The binder, a nanobody, covers a patch of a bacterial DUF4258 domain-containing protein where helices, strands and loops meet. The surface is rich in arginine and lysine, with acidic and hydrophobic side chains among them.

Target sequence: MDIKKLRIAVKKENIEWRKHVFQRMLERNIDRADVKTVIMEGEMIENYEDDKLFPSALFFKVVNIRPLHTVVAFDKKQNKAYIITAYEPNLEMFESDYKTRKKK

Starting nanobody: QVQLVESGGGLVQPGGSLRLSCAASRSISSFVDMGWYRQAPGKERESVASHDSDGSTWYADSVKGRFTISRDNAKNTVYLQMNSLKPEDTAVYYCTTRSDDGGERSWGQGTQVTVSS

Backbone model:
């Protein structure tokens, strides 16, 4: 994932917000601003280069004392970000750092 | 955790058709996407087709016009209709999905498709 180009696209508001993700954000009380903050200031903790339609990545940041994850895909030809999902990581799936996946 | 079970693979002649099924242990309406990957011997796994939560589909160029992905939410099942099969389509086909609350992909065990005379 080219993080610099992704962040330029997000800053320019070249973002696709899919209906499914808006429904989950509403249920989870996560704002668009929270998602943008996670992408712009957070850490890329997993990289999914093989994802289609476009490569995607998982970003992490604590925003207003909440640990937040965002999965974002990036179309490098159109410089467009696609928000795939956003959620608070739970400790059944992640270690206490909220960045490391628990193994089974 | 979601369990994915593929079926419908087999041996078929060039030009033939197969329909793959992937049954999920949970409602497929809660997944960000569902799709099919394949892996031929000695090659890396490659994406074949996907169906996202907003109804958009994607196909690899090598299968466009021949393969069709679809889903049946009532049966928690995703299908891959494969027509005009070629020897190059020979691979283990895997169903995959991404949950909307963990970012992780789940994979089925795979089903073998062999296209040969």
């Amino acid at each position: 994932m080219d993080i610099k180009k992704l962040r330029i696209a997000v800053k320019k508001e070249n973002i696709e917000w899919r209906k499914h993700v808006f429904q989950r954000m509403l249920e989870r009380n996560i704002d668009r601003a929270d998602v943008k903050t996670v992408i712009m200031e957070g850490e890329m903790i997993e990289n999914y280069e093989d994802d289609k339609l476009f490569p995607s990545a998982l970003f992490f940041k604590v925003v207003n004392i909440r640990p937040l994850h965002t999965v974002v895909a990036f179309d490098k030809k159109q410089n467009k970000a696609y928000i795939i999902t956003a959620y608070e990581p739970n400790l059944e799936m992640f270690e206490s750092d909220y960045k490391t996946r628990k193994k089974k | 955790q979601v369990q994915l079970v593929e079926s419908g693979g087999g041996l078929v002649q060039p030009g033939g058709s197969l329909r793959l099924s992937c049954a999920a242990s949970r409602s497929i309406s809660s997944f960000v996407d569902m799709g099919w990957y394949r892996q031929a011997p000695g090659k890396e796994r490659e994406s074949v087709a996907s169906h996202d939560s907003d109804g958009s589909t994607w196909y690899a160029d090598s299968v466009k016009g021949r393969f069709t992905i679809s889903r049946d939410n009532a049966k928690n099942t995703v299908y891959l209709q494969m027509n005009s099969l070629k020897p190059e389509d020979t691979a283990v086909y895997y169903c995959t999905t991404r949950s909307d609350d963990g970012g992780e992909r789940s994979w089925g065990q795979g089903t073998q498709v062999t296209v040969s005379s």

Residues are numbered sequentially along each chain, not by an antibody scheme. All structures and binding effects here are computed, and none has been tested by experiment.

## Candidate 1: W58→I

The binder's W58, in CDR2, packs against target L53. Replacing it with isoleucine is predicted to leave binding about the same. I58 still reaches L53, suggesting that this contact does not require a large ring. The starting design remains the running best.

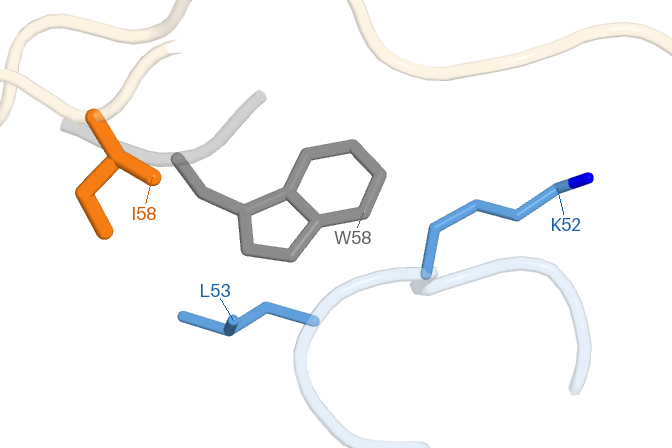
W58→I beside target K52 and L53, with the old side chain gray, the new one orange and target residues blue. These views use one predicted model apiece and draw its polar contacts as dashes; only those that persist from model to model count as bonds in the text.

## Candidate 2: D100→L

In CDR3, D100 forms salt bridges with target R24 and R28, a hydrogen bond to H20, and backbone hydrogen bonds with R28 and T85. Leucine here is expected to hurt, and is not kept. The complex cannot be modeled with confidence, but leucine has no means of replacing a carboxylate paired with two arginines.

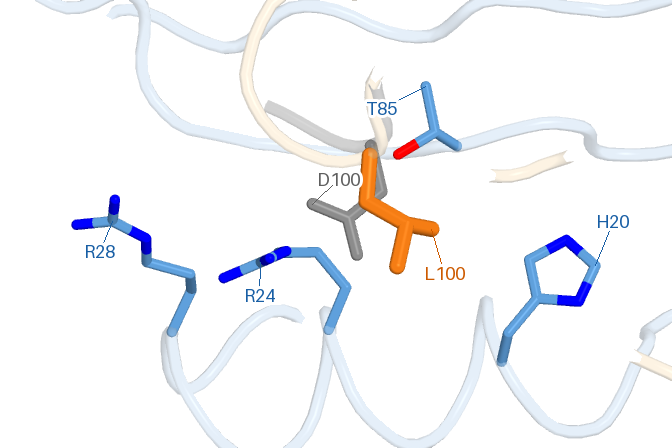
D100→L with target H20, R24, R28 and T85.

## Candidate 3: V32→I

V32 in CDR1 rests on target I84, and isoleucine lengthens it by one carbon. The candidate is predicted to bind worse, so valine stays. I32 touches both I84 and T85, but binder D100 loses its hydrogen bond to target H20 and its packing on R24. The added bulk may disturb that neighboring site.

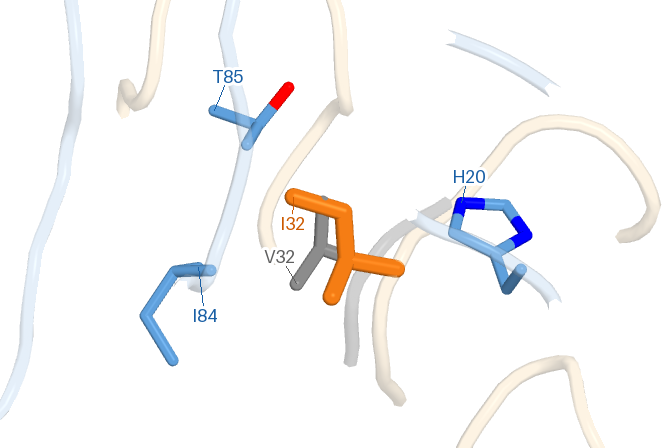
V32→I with target H20, I84 and T85.

## Candidate 4: R98→S

The CDR3 residue R98 makes a salt bridge with target D51. Mutation to serine is computed to be unfavorable and is dropped. No reliable pose emerges, though the likely cost is the ion pair, for which serine has neither charge nor reach.

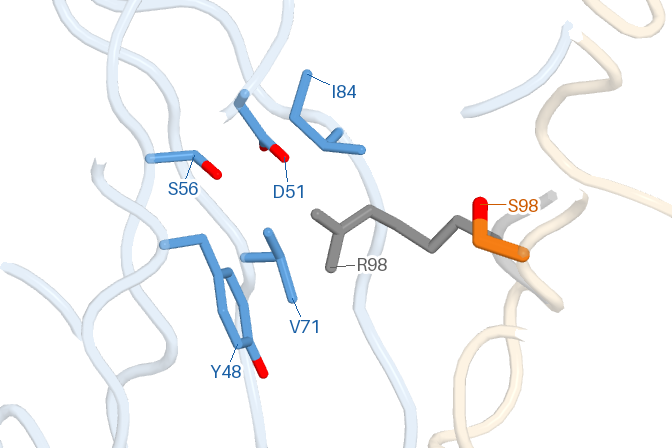
R98→S with target Y48, D51, S56, V71 and I84.

## Candidate 5: D33→E and D54→E

Two aspartates become glutamates. D33 in CDR1 has no steady contact, while D54 in CDR2 packs on target R18 and hydrogen-bonds to the backbone of K19 and H20. Together the mutations are predicted to boost binding, and both enter the running best.

E33 now packs on target L53, and E54 adds a salt bridge to R18 while keeping the H20 bond. Longer reach plausibly outweighs the contacts shed by binder S53, G102 and E104, but neither mutation can be credited alone.

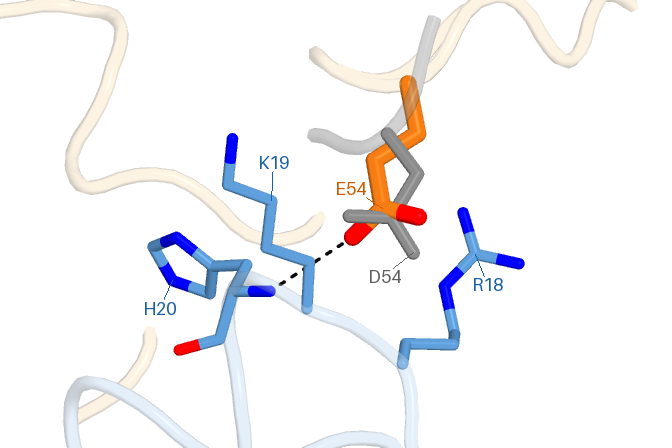
D54→E with target R18, K19 and H20.

## Candidate 6: G102→K

G102 in CDR3 hydrogen-bonds through its backbone to target R101. With lysine in its place, the nanobody is predicted to bind far worse, and the mutation is discarded. K102 keeps that bond, adds one to target Y87 and packs on M93, so the contacts do not explain the loss. A long side chain may be hard to accommodate in this loop.

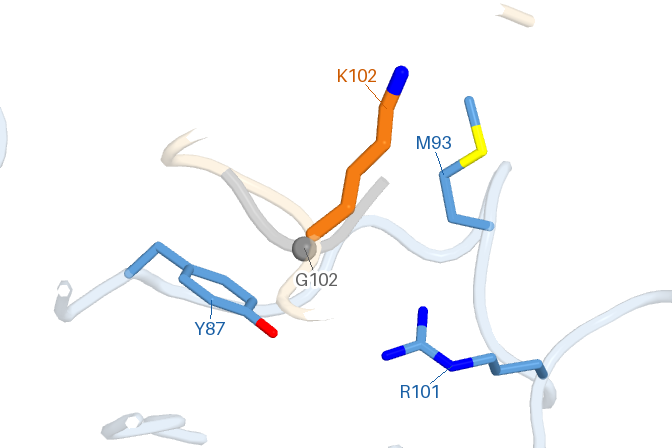
G102→K with target Y87, M93 and R101.

## Candidate 7: E104→P

The binder's E104, also in CDR3, lies against target R101. Proline is computed to be roughly neutral, leaving the running best unchanged. P104 only grazes R101, which suggests that the glutamate's packing contributes little.

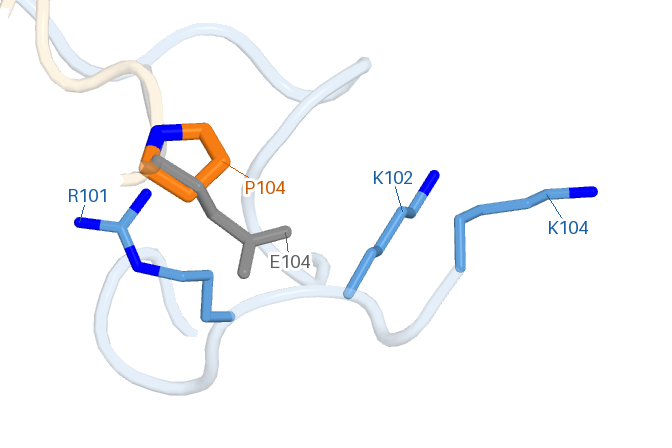
E104→P with target R101, K102 and K104.

## Candidate 8: D101→I

Binder D101 in CDR3 makes only glancing contact with target R28, Y87 and M93. Isoleucine is predicted to diminish binding and is not adopted. It packs on R28 and Y87, but binder D100 loses hydrogen bonds to target H20 and R28 while gaining one to T85. That rearrangement, or the removal of negative charge near R28, may outweigh the packing.

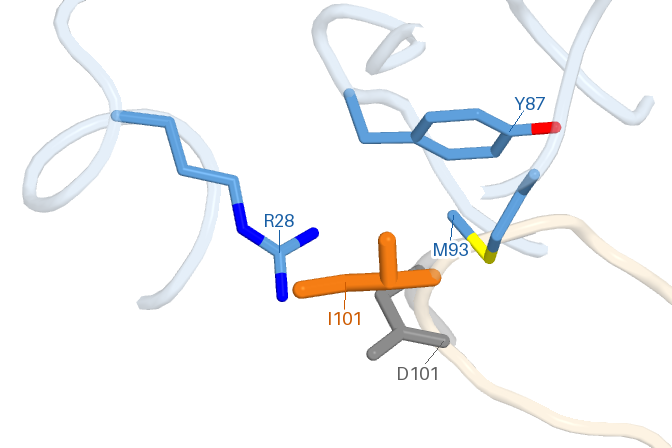
D101→I with target R28, Y87 and M93.

## Candidate 9: G102→L

Leucine now replaces the glycine whose backbone bonds to target R101. This is expected to hurt greatly, so G102 stays. Like lysine, L102 bonds to target Y87 and R101 and packs on M93, and here binder D100 also loses its bond to target H20. Since charged and uncharged replacements fare alike, bulk is the likelier problem.

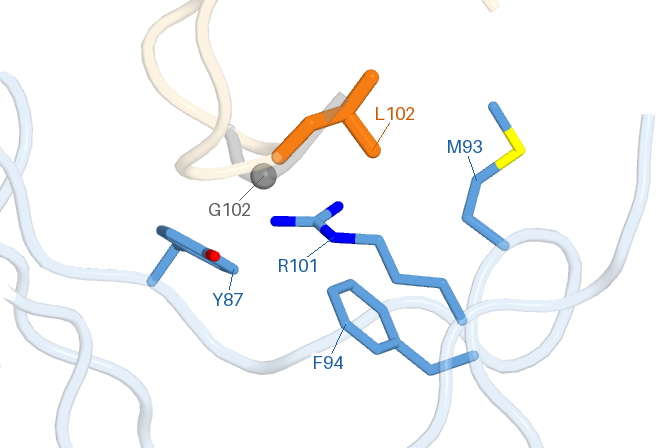
G102→L with target Y87, M93, F94 and R101.

## Candidate 10: W58→Y

In the running best, W58 packs on target K52 and L53. Tyrosine is computed to be favorable and is carried forward. Y58 touches the same pair, while binder G102 regains a backbone bond to target Y87 and binder E104 leaves target R101. The smaller ring may fit this loop better, although the local contacts show no clear cause.

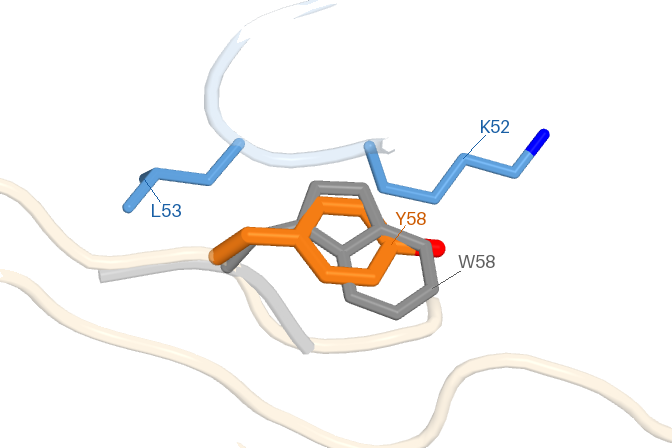
W58→Y with target K52 and L53.

## Candidate 11: Y58→R

Arginine replaces the tyrosine lying on target K52 and L53. Predicted binding diminishes sharply, and Y58 is retained. R58 touches only L53, and the pose shifts, separating binder V32 from target I84 and T85 and binder D52 from target F54. Repulsion from K52 is a plausible cause, as all three uncharged residues fare better here.

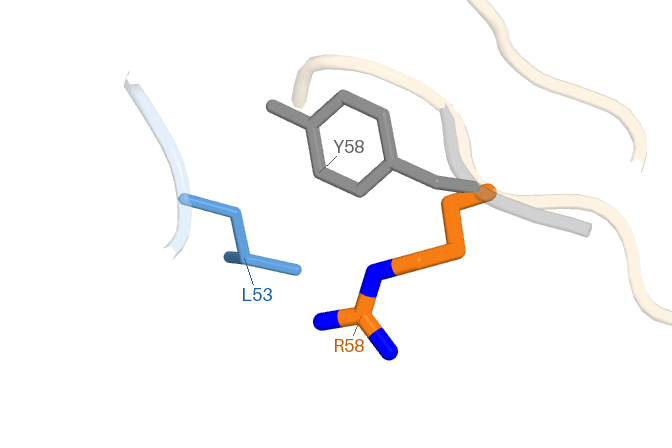
Y58→R with target L53, the old binder laid onto the new pose.

## Candidate 12: G102→S

G102, whose backbone now bonds to target Y87 and R101, becomes serine. The candidate is predicted to bind better and becomes the running best. S102 preserves both bonds, and binder G103 gains a backbone bond to target R101. A small side chain may steady the loop without the crowding inferred for lysine and leucine.

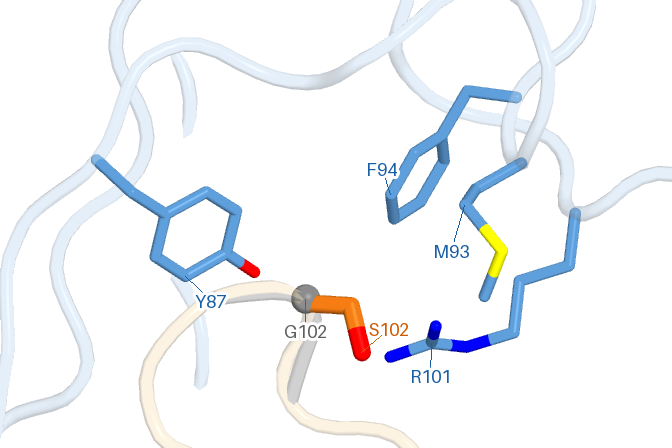
G102→S with target Y87, M93, F94 and R101.

## Candidate 13: S50→K and D52→K

Two lysines enter CDR2, where S50 just brushes target L53 and D52 forms a salt bridge with target R18 and packs on F54. The pair is computed to be strongly unfavorable, and neither is kept.

Binder K50 hydrogen-bonds to the backbone of target K52, but the lysine at binder position 52 puts positive charge beside target R18. Binder E54 and D100 both lose their bonds to target H20. Charge reversal is the likely culprit, though the mutations are not tested separately.

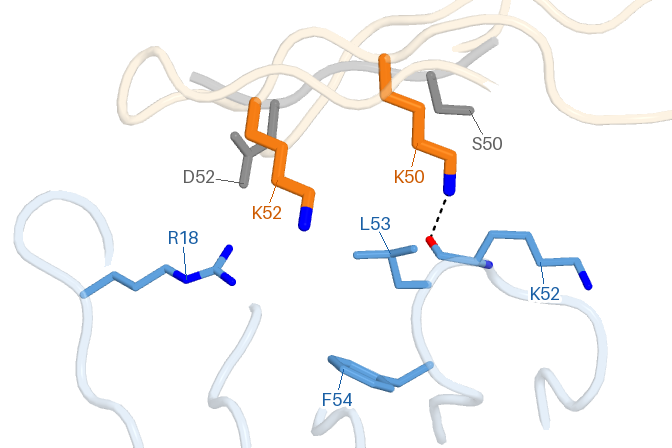
D52→K and S50→K with target R18, K52, L53 and F54.

## Candidate 14: E104→Q

Binder E104 now packs on target M93. Glutamine is expected to make little difference, and the running best stands. Q104 keeps that packing and adds a hydrogen bond to target R101. As with proline, the charge appears dispensable.

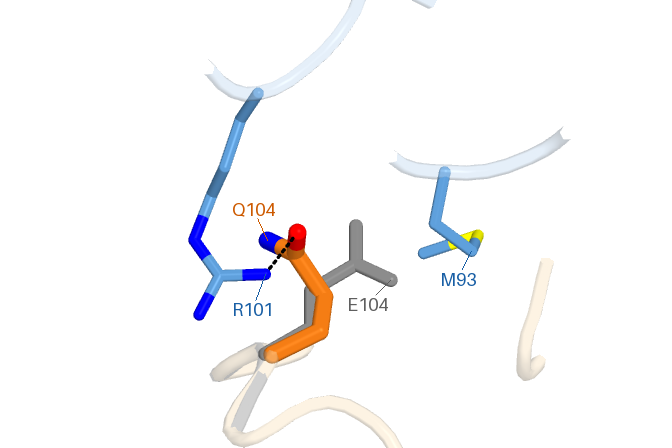
E104→Q with target M93 and R101.

## Candidate 15: V32→D

Aspartate replaces V32, which packs on target I84 and T85. The mutation is predicted to diminish binding and is set aside. D32 gains a salt bridge to target R18, but the shifted pose costs binder E54 and D100 their bonds to target H20 and brings E54 near the like-charged target E16. With isoleucine also unfavorable, the site seems to prefer a compact nonpolar residue.

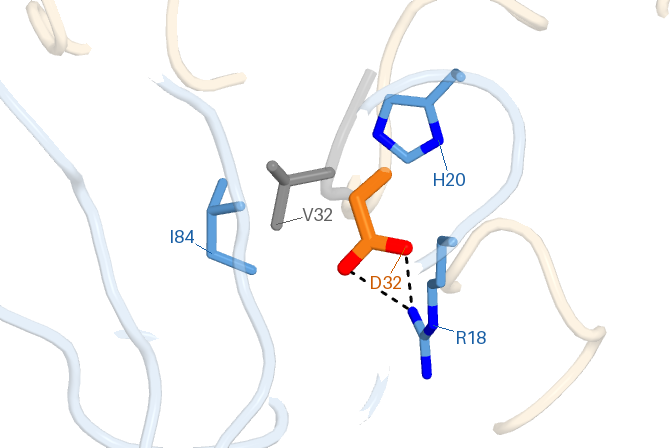
V32→D with target R18, H20 and I84, the old binder laid onto the new pose.

## Candidate 16: D52→E

Binder D52 pairs with target R18 and packs on F54. Lengthening it to glutamate is expected to hurt, so aspartate stays. E52 keeps the salt bridge but loses F54, and binder G103 loses a backbone bond to target Y48. Length evidently matters here as well as charge.

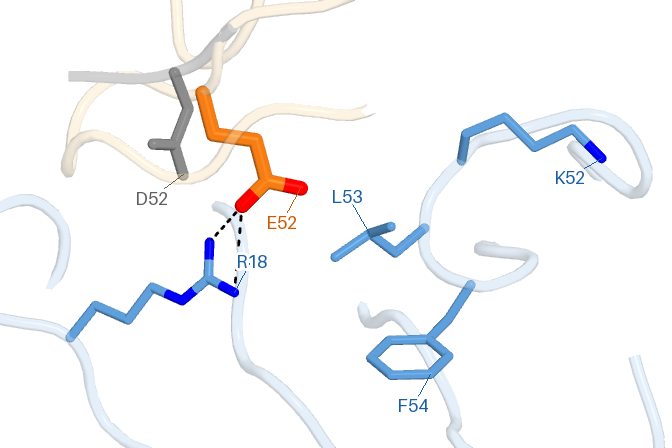
D52→E with target R18, K52, L53 and F54.

## The resulting design

Candidate 12 is the best overall, carrying D33→E, D54→E, W58→Y and G102→S. Its interface is modeled with confidence, and it is predicted to bind far better than the starting nanobody.

Final sequence: QVQLVESGGGLVQPGGSLRLSCAASRSISSFVEMGWYRQAPGKERESVASHDSEGSTYYADSVKGRFTISRDNAKNTVYLQMNSLKPEDTAVYYCTTRSDDSGERSWGQGTQVTVSS

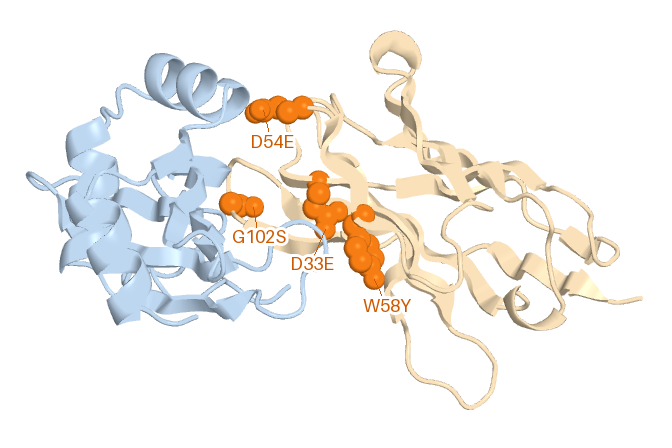
The final complex, with the target pale blue, the binder pale orange and the side chains that differ from the start as orange spheres.

## What this target wants

The predictions favor acidic residues facing the target's arginines: binder D100 against R24 and R28, and binder D52 and E54 against R18. Glutamates at 33 and 54 are favored as a pair, whereas 52 prefers the shorter aspartate. The target's D51 calls for the opposite charge, supplied by binder R98 and R105.

Around these ion pairs, the models favor a compact valine at binder position 32 against target I84 and T85, and tyrosine at 58 against target K52 and L53. Serine suits binder position 102, whose backbone bonds to target Y87 and R101, while binder position 104 tolerates varied side chains.

The changes to avoid are bulk at binder position 102, positive charge facing target R18 or K52, hydrophobic replacements for binder D100 or D101, and loss of R98. Extra contacts alone are a poor guide, since several candidates gain them while breaking the bond between binder D100 and target H20, and are predicted to bind worse.